The starting design was a 126-residue nanobody against a helix-turn-helix transcriptional regulator from Alphaproteobacteria. All structures and binding outcomes here were computed, and none was measured. Numbering runs sequentially along each chain, without an antibody scheme.

Target: MELTQELCKAARGLKQWSVKELAEASGLSVDTLRSFESGRTKRLSVGNQNAAVTAFEAAGIEFIPENGGGAGVRFSERGVDGQ

Starting design: EVQLLESGGGLVQAGDSLRLSCAASGRTFRLNGMGWFRQAPGKEREFVAAIRLYKGRTYYADSVKGRFTISRDNAKNTVYLQMNSLKPEDTAIYYCAAMLLAIRNGKIVKVYPKYWGQGTQVTVSS

The predicted pose of the binder on its target:
Amino acid sequence: MELTQELCKAARGLKQWSVKELAEASGLSVDTLRSFESGRTKRLSVGNQNAAVTAFEAAGIEFIPENGGGAGVRFSERGVDGQ
Amino acid sequence: EVQLLESGGGLVQAGDSLRLSCAASGRTFRLNGMGWFRQAPGKEREFVAAIRLYKGRTYYADSVKGRFTISRDNAKNTVYLQMNSLKPEDTAIYYCAAMLLAIRNGKIVKVYPKYWGQGTQVTVSS
């Protein structure tokens, strides 16, 4: 599954993370992430994609691959953050 | 905001056990970890242990591995540090922290504490 700029922005939205918080959790630079999410960089390298996906998964986000519908993102556990 | 309240510190003898508790209140969903740091007199605050808030994986400093166990009660939003086989060098103020963990290849490469408790004193006499 490819991490698109749209999926990345959506995942950040679910966690209410700034780009800085994603950078901290993933170890990627803020500039790298800003360039990706703005469209200046069309895709992250495989290594950078894995770092970002790992950071989101460690924070309770899962990505859903295409399976007849489009790819998506959701919380991995029901009710943990939804008091 | 997140508020952290530690308890369980005290004076014990070398070889004894002690359990620290950290009760969190407030919303932790922007974070991915909770854990413990400690600060001995004249030294910098150092990492002791952390637990991921999602899927519960634990991490320990080498100096405490095998002796300390971190755990979490999700229902009570409480994290525990079970400290066994205590040594005089474990003497410190222990701080609970809520944080972002940067994890690569199954290891913590950096921690970003966002909220701190007030600390609880642990003193281990020889």

All three binder loops met the target. In CDR1, Phe29 lay against the target's Lys15, Gln16 and Asp81, and Asn32 against Ala59. Binder Arg30 hydrogen-bonded with the target's Gln16 and Trp17 and formed a salt bridge with Glu21. In CDR2, Arg52 and Tyr54 covered the target's Ala58 to Gly60, with Tyr54 also hydrogen-bonding to Lys15. CDR3 placed Leu100 on the target's Trp17 and Glu21, Tyr112 and Lys114 on Glu24, and Arg104 at the Ser26 backbone.

## Variant 1

As a result of R27A+N32F, much of the predicted affinity was lost, and the starting design remained the incumbent. In CDR1, Arg27 had only grazed the target's Asp81, while Asn32 had rested on Ala59. The variant could not be placed reliably. A phenyl ring may have been too bulky at 32, though neither swap was tested alone.

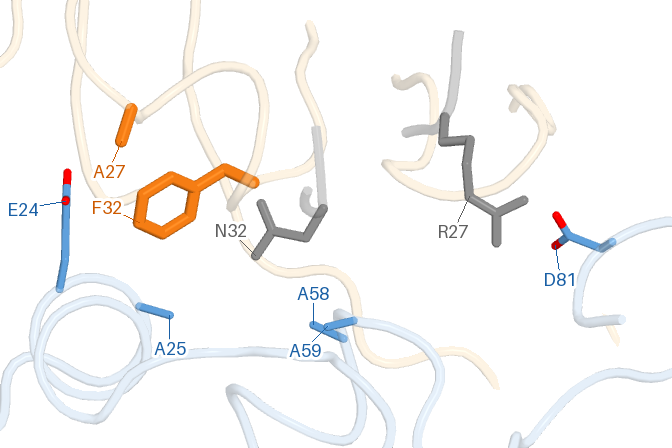
R27A+N32F near target Ala58, Ala59 and Asp81, with old side chains gray, new ones orange and target residues blue. Throughout, dashed lines are the polar contacts of just the one model drawn; some don't hold up in repeat predictions, and the text doesn't count them.

## Variant 2

With L100T+Y112R, modelled binding went down sharply. These CDR3 positions had covered the target's Trp17, Glu21 and Glu24, and no dependable pose remained. Threonine offers less nonpolar surface than leucine, and arginine lacks tyrosine's ring, so lost packing is a plausible cause.

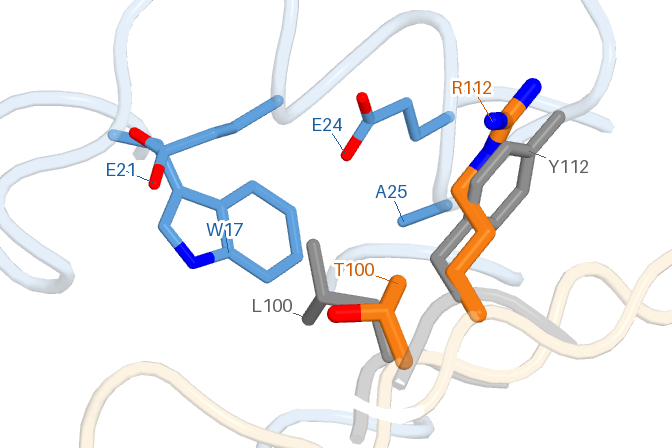
L100T+Y112R with target Trp17, Glu21 and Glu24.

## Variant 3

K55M+L101T showed a large loss in predicted affinity. Lys55 in CDR2 had just brushed the target's Glu77, and Leu101 in CDR3 its Ala25. Such marginal contacts do not explain why the variant found no convincing placement.

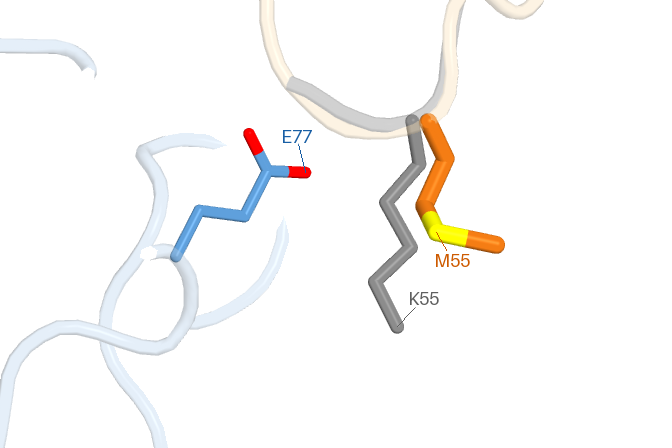
K55M, laid onto the earlier pose, with target Glu77.

## Variant 4

After R27S+R52K, predicted affinity was neither gained nor lost, and the incumbent stayed. Binder Ser27 made no lasting contact, Phe29 left the target's Asp81, and Lys52 reached Ala58 less fully than arginine had. Neither arginine appeared essential.

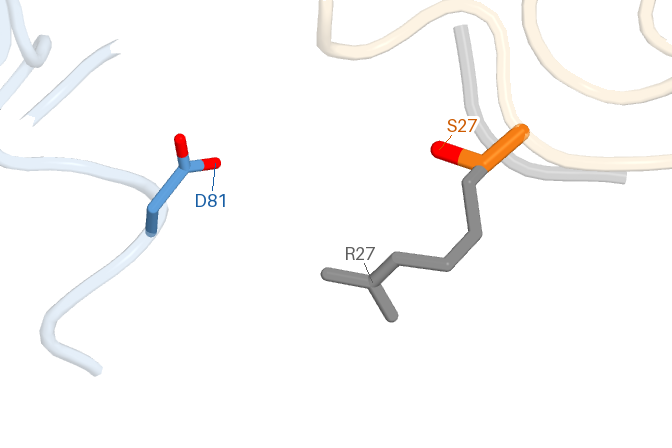
R27S with target Asp81.

## Variant 5

With L100I+A102L, computed binding went up, making this the incumbent. In CDR3, residue 100 moved from the target's Trp17 and Glu21 to Glu24 and Ala25. Ala102 had hardly reached the target, whereas leucine lay against Ser26 and Gly27.

Small target residues leave backbone exposed for a larger nonpolar side chain to cover, which may explain the benefit, although the swaps were not separated. Elsewhere, binder Tyr54 gained the target's Ser76, while CDR1 lost packing against Lys15, Ala59 and Asp81.

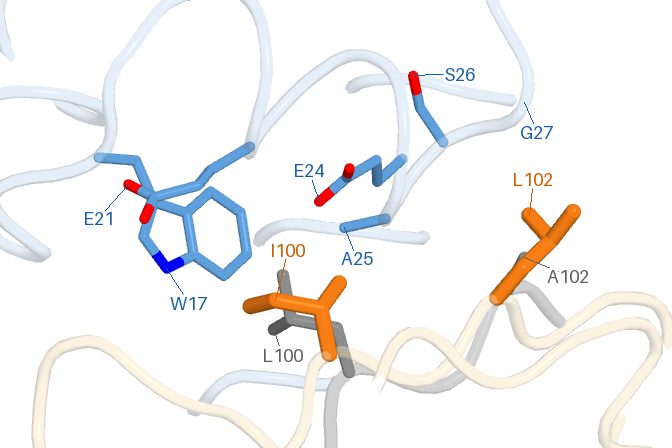
L100I+A102L with target Trp17, Glu21 and Glu24 to Gly27.

## Variant 6

K55N on its own brought a large loss in predicted affinity and left the pose uncertain. Binder Lys55 had no persistent target contact in this incumbent, so the contacts offer no explanation.

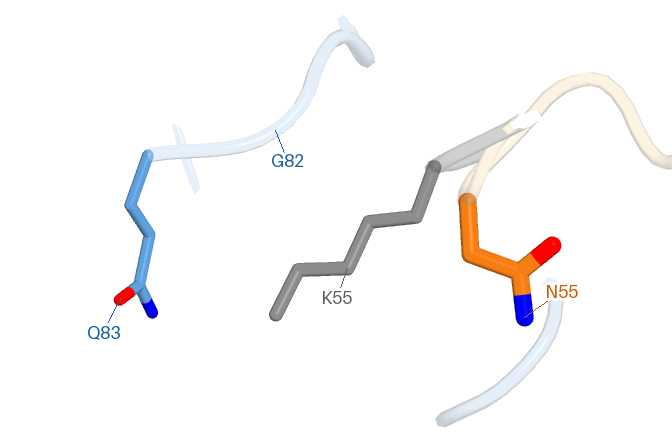
K55N, laid onto the earlier pose, with target Gly82 and Gln83.

## Variant 7

Through L31Q+R52L, predicted affinity was gained, and both swaps were kept. In CDR1, Gln31 gave up leucine's faint contact with the target's Lys15 and Trp17. In CDR2, Leu52 touched Ala58 more lightly than arginine had.

The new contacts appeared nearby. Binder Phe29 returned to the target's Lys15 and Asn32 to Ala59, while Tyr54 traded Ser76 for a hydrogen bond to Lys15. The pair may have helped by letting these neighbours settle.

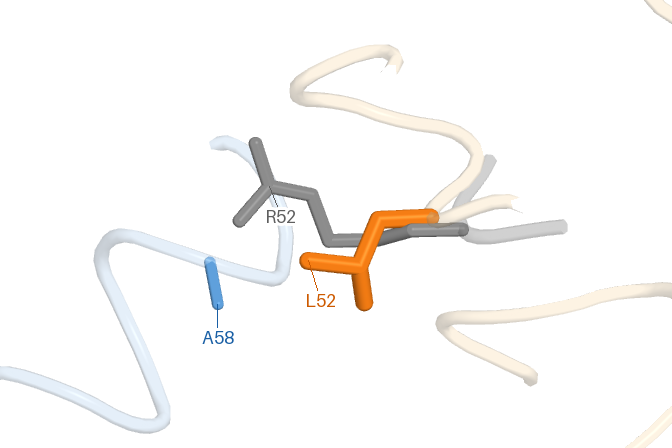
R52L with target Ala58.

## Variant 8

With R104K, modelled binding stayed put, and the swap was not adopted. Arg104 in CDR3 had hydrogen-bonded to the backbone of the target's Ser26, which the shorter lysine only skimmed. That bond apparently contributed little.

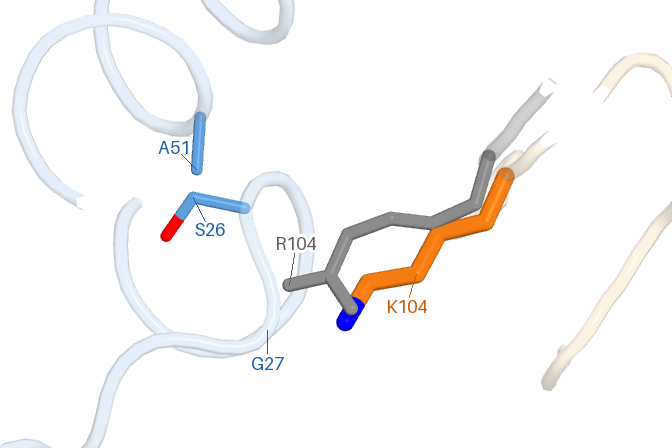
R104K with target Ser26, Gly27 and Ala51.

## Variant 9

L53I gave no real change in predicted affinity, so the incumbent stood. Leu53 in CDR2 had no regular partner on the target, and isoleucine merely grazed Val80. Exchanging similar side chains at the rim seemed to matter little.

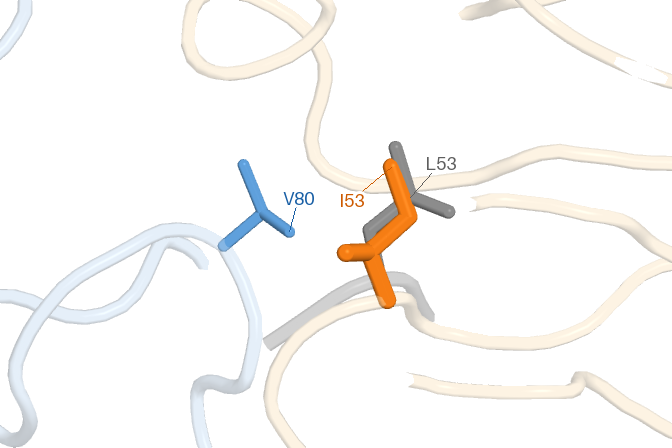
L53I with target Val80.

## Variant 10

Following L53R+R57S, predicted affinity was largely lost, along with any reliable pose. Neither CDR2 residue had consistently touched the target. The swaps may have disturbed the loop's shape, but the contacts cannot show this.

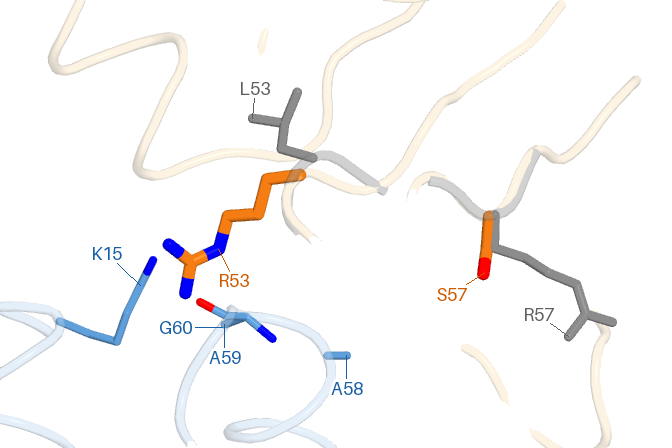
L53R+R57S, laid onto the earlier pose, with target Lys15 and Ala58 to Gly60.

## Variant 11

With L52F+L102V, computed binding fell steeply. Binder Phe52 made fuller contact with the target's Ala58, but Val102 reached only Ala25, leaving Ser26 and Gly27. The incumbent's Lys55 had lain on the target's Ala58 and its Ile100 on Glu21, and both contacts vanished. Valine may have been too short, phenylalanine may have crowded its neighbours, or both.

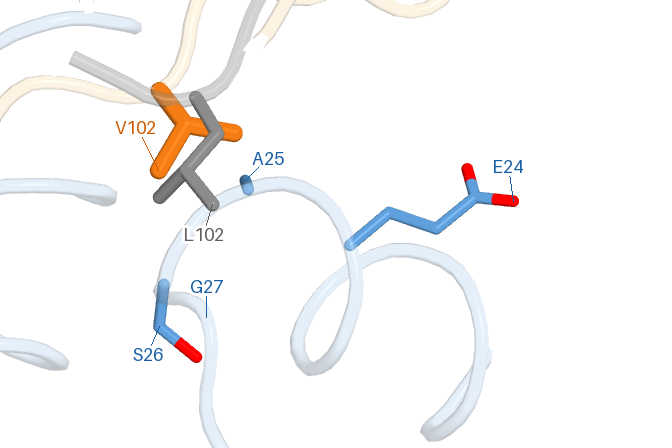
L102V with target Glu24 to Gly27.

## Variant 12

K55N+Y112F produced a gain in predicted affinity and became the incumbent. Binder Asn55 let go of the target's Ala58, while Phe112 stayed on Glu24, suggesting that the ring there needed no hydroxyl. The pose shifted, bringing binder Phe29 onto the target's Leu14. Binder Tyr54 exchanged its hydrogen bond to Lys15 for one to the Glu57 backbone, and also leaned against that residue.

K55N alone had fared very poorly before L31Q+R52L was present. Its effect therefore seemed to depend on context, and Y112F cannot take sole credit.

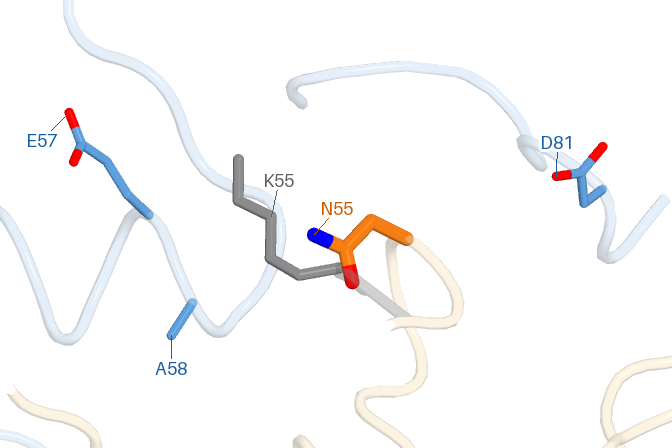
K55N with target Glu57, Ala58 and Asp81.

## Variant 13

As a result of R30S+I100L, much predicted affinity was lost, and no pose was trustworthy. Binder Arg30 had bonded with the target's Gln16, Trp17 and Glu21, while Ile100 had covered Glu21, Glu24 and Ala25. Leucine at 100 had supported a pose in the starting design, so R30S is the likelier cause. Serine has neither the reach nor the charge for a salt bridge to Glu21.

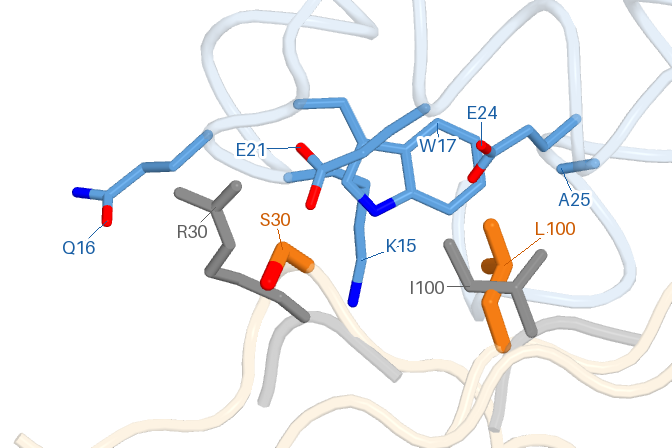
R30S+I100L with target Gln16, Trp17, Glu21, Glu24 and Ala25.

## Variant 14

With L52F+F112H, modelled binding dropped a long way. Binder residues 52 and 112 kept their respective target partners, Ala58 and Glu24, but Tyr54 lost both its packing and its hydrogen bond at Glu57. Phe52 had now accompanied lost CDR2 contacts twice, hinting at crowding, though the more polar histidine could also have contributed.

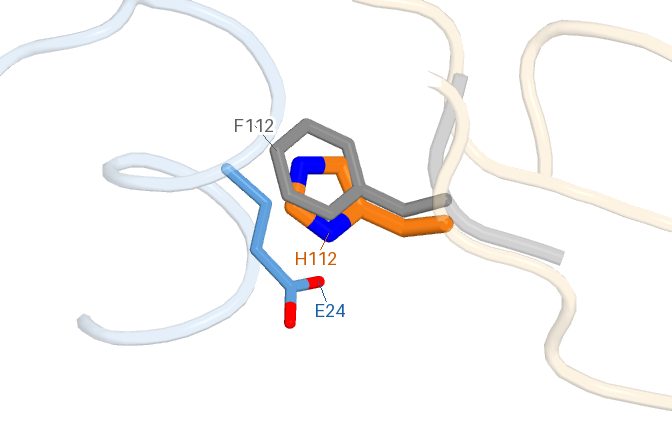
F112H with target Glu24.

## Variant 15

R27N yielded a gain in predicted affinity and was carried forward. Neither side chain at this CDR1 position held a target contact, although binder Leu102, over in CDR3, added the target's Ala25. The gain belongs to this single swap, but its mechanism was unclear and presumably indirect.

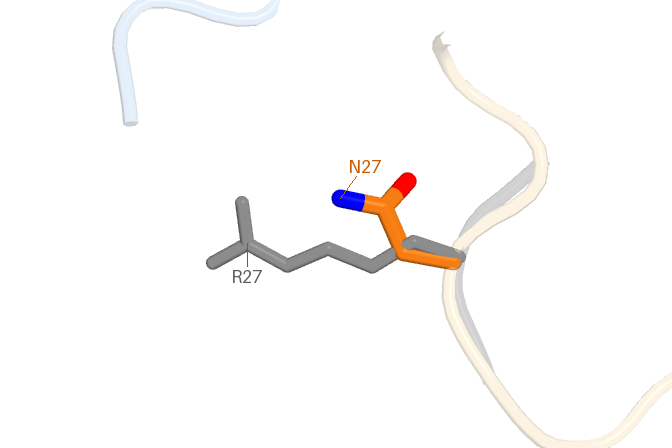
R27N, with no target residue close enough to be drawn.

## Variant 16

After I100R+L102Y, a great deal of predicted affinity was lost, and the binder had no credible placement. The two aliphatic CDR3 residues had covered the target's Glu21 and Glu24 to Gly27. Arginine might seem suited to those glutamates, but two longer, more polar side chains probably could not reproduce the close fit.

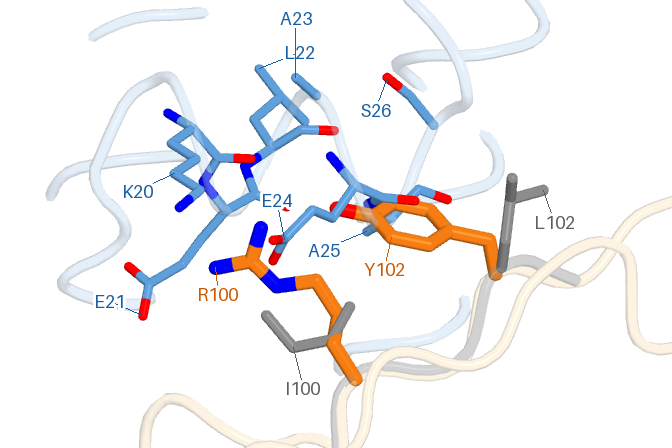
I100R+L102Y, laid onto the earlier pose, with target Lys20 to Ser26.

## Variant 17

With F29Y+Y54F, computed binding held level, and the incumbent remained. Binder Tyr29 gained a hydrogen bond to the target's Leu14 backbone but no longer lay against Leu14 or Phe75. Binder Phe54, lacking a hydroxyl, lost Glu57, kept Ala58 to Gly60 and added Ser76.

Elsewhere, binder Arg30 gained packing against the target's Gln16, while Asn32 left Ala59 and Leu102 left Ala25. The gains and losses may have cancelled, with both aromatic rings preserved.

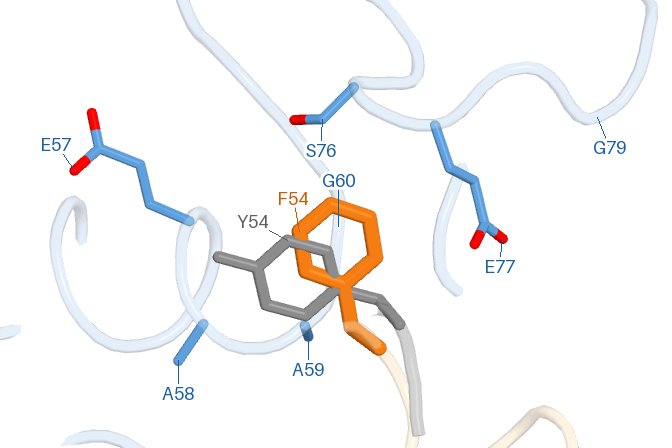
Y54F with target Glu57 to Gly60 and Ser76.

## Variant 18

N32Y+Y54R showed a large loss in predicted affinity. The binder took a different pose, with Tyr32 hydrogen-bonding to the target's Glu21 instead of resting on Ala59. Binder Arg54 lay against the target's Phe75, abandoning Glu57 to Gly60. Added bulk at 32, the missing ring at 54, or both may have dislodged the loops.

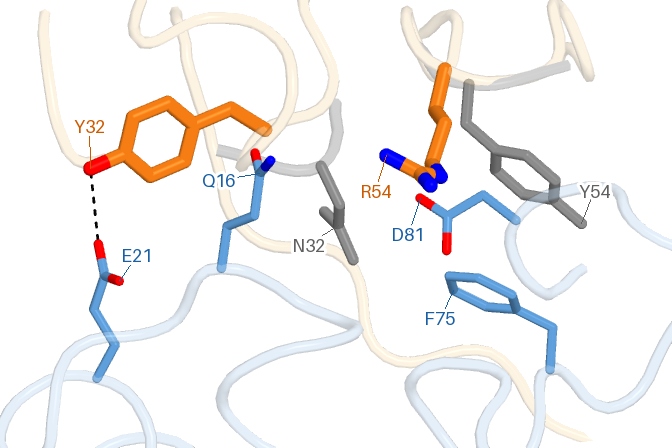
N32Y+Y54R with target Gln16, Glu21, Phe75 and Asp81, the old binder laid onto the new pose.

## The resulting design

The best design was variant 15, carrying R27N+L31Q+R52L+K55N+L100I+A102L+Y112F. It was predicted to bind far better than the start, with a confidently modelled interface.

Final design: EVQLLESGGGLVQAGDSLRLSCAASGNTFRQNGMGWFRQAPGKEREFVAAILLYNGRTYYADSVKGRFTISRDNAKNTVYLQMNSLKPEDTAIYYCAAMILLIRNGKIVKVFPKYWGQGTQVTVSS

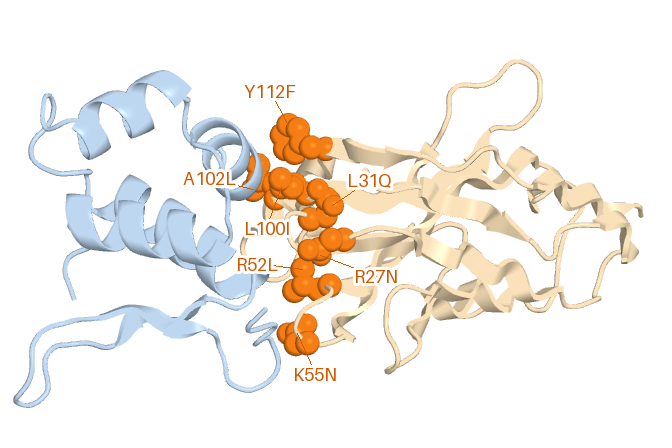
The final complex, with the target pale blue, the binder pale orange and side chains that differ from the start as orange spheres.

## What the target wants

The predictions favor an aromatic ring at binder position 29, against the target's Leu14 to Gln16, and arginine at 30 to bond with Gln16, Trp17 and Glu21. Over the target's Glu57 to Gly60, they favor another ring at 54, flanked by leucine at 52 and a compact asparagine at 32. Along the target's Glu21 to Gly27, they favor branched aliphatic side chains, isoleucine at 100 and leucine at 102. Binder Phe112 and the untested Lys114 meet the target's Glu24 with a ring and a positive charge.

The predictions argue against aromatics at binder positions 32 and 52, serine at 30, arginine at 54, polar residues at 100 or 112, and a smaller or bulkier replacement for Leu102. Each of these warnings rests on paired swaps and remains an inference. Binder positions 27 and 55 changed predicted binding without steady target contacts, so they are best judged afresh in each new background.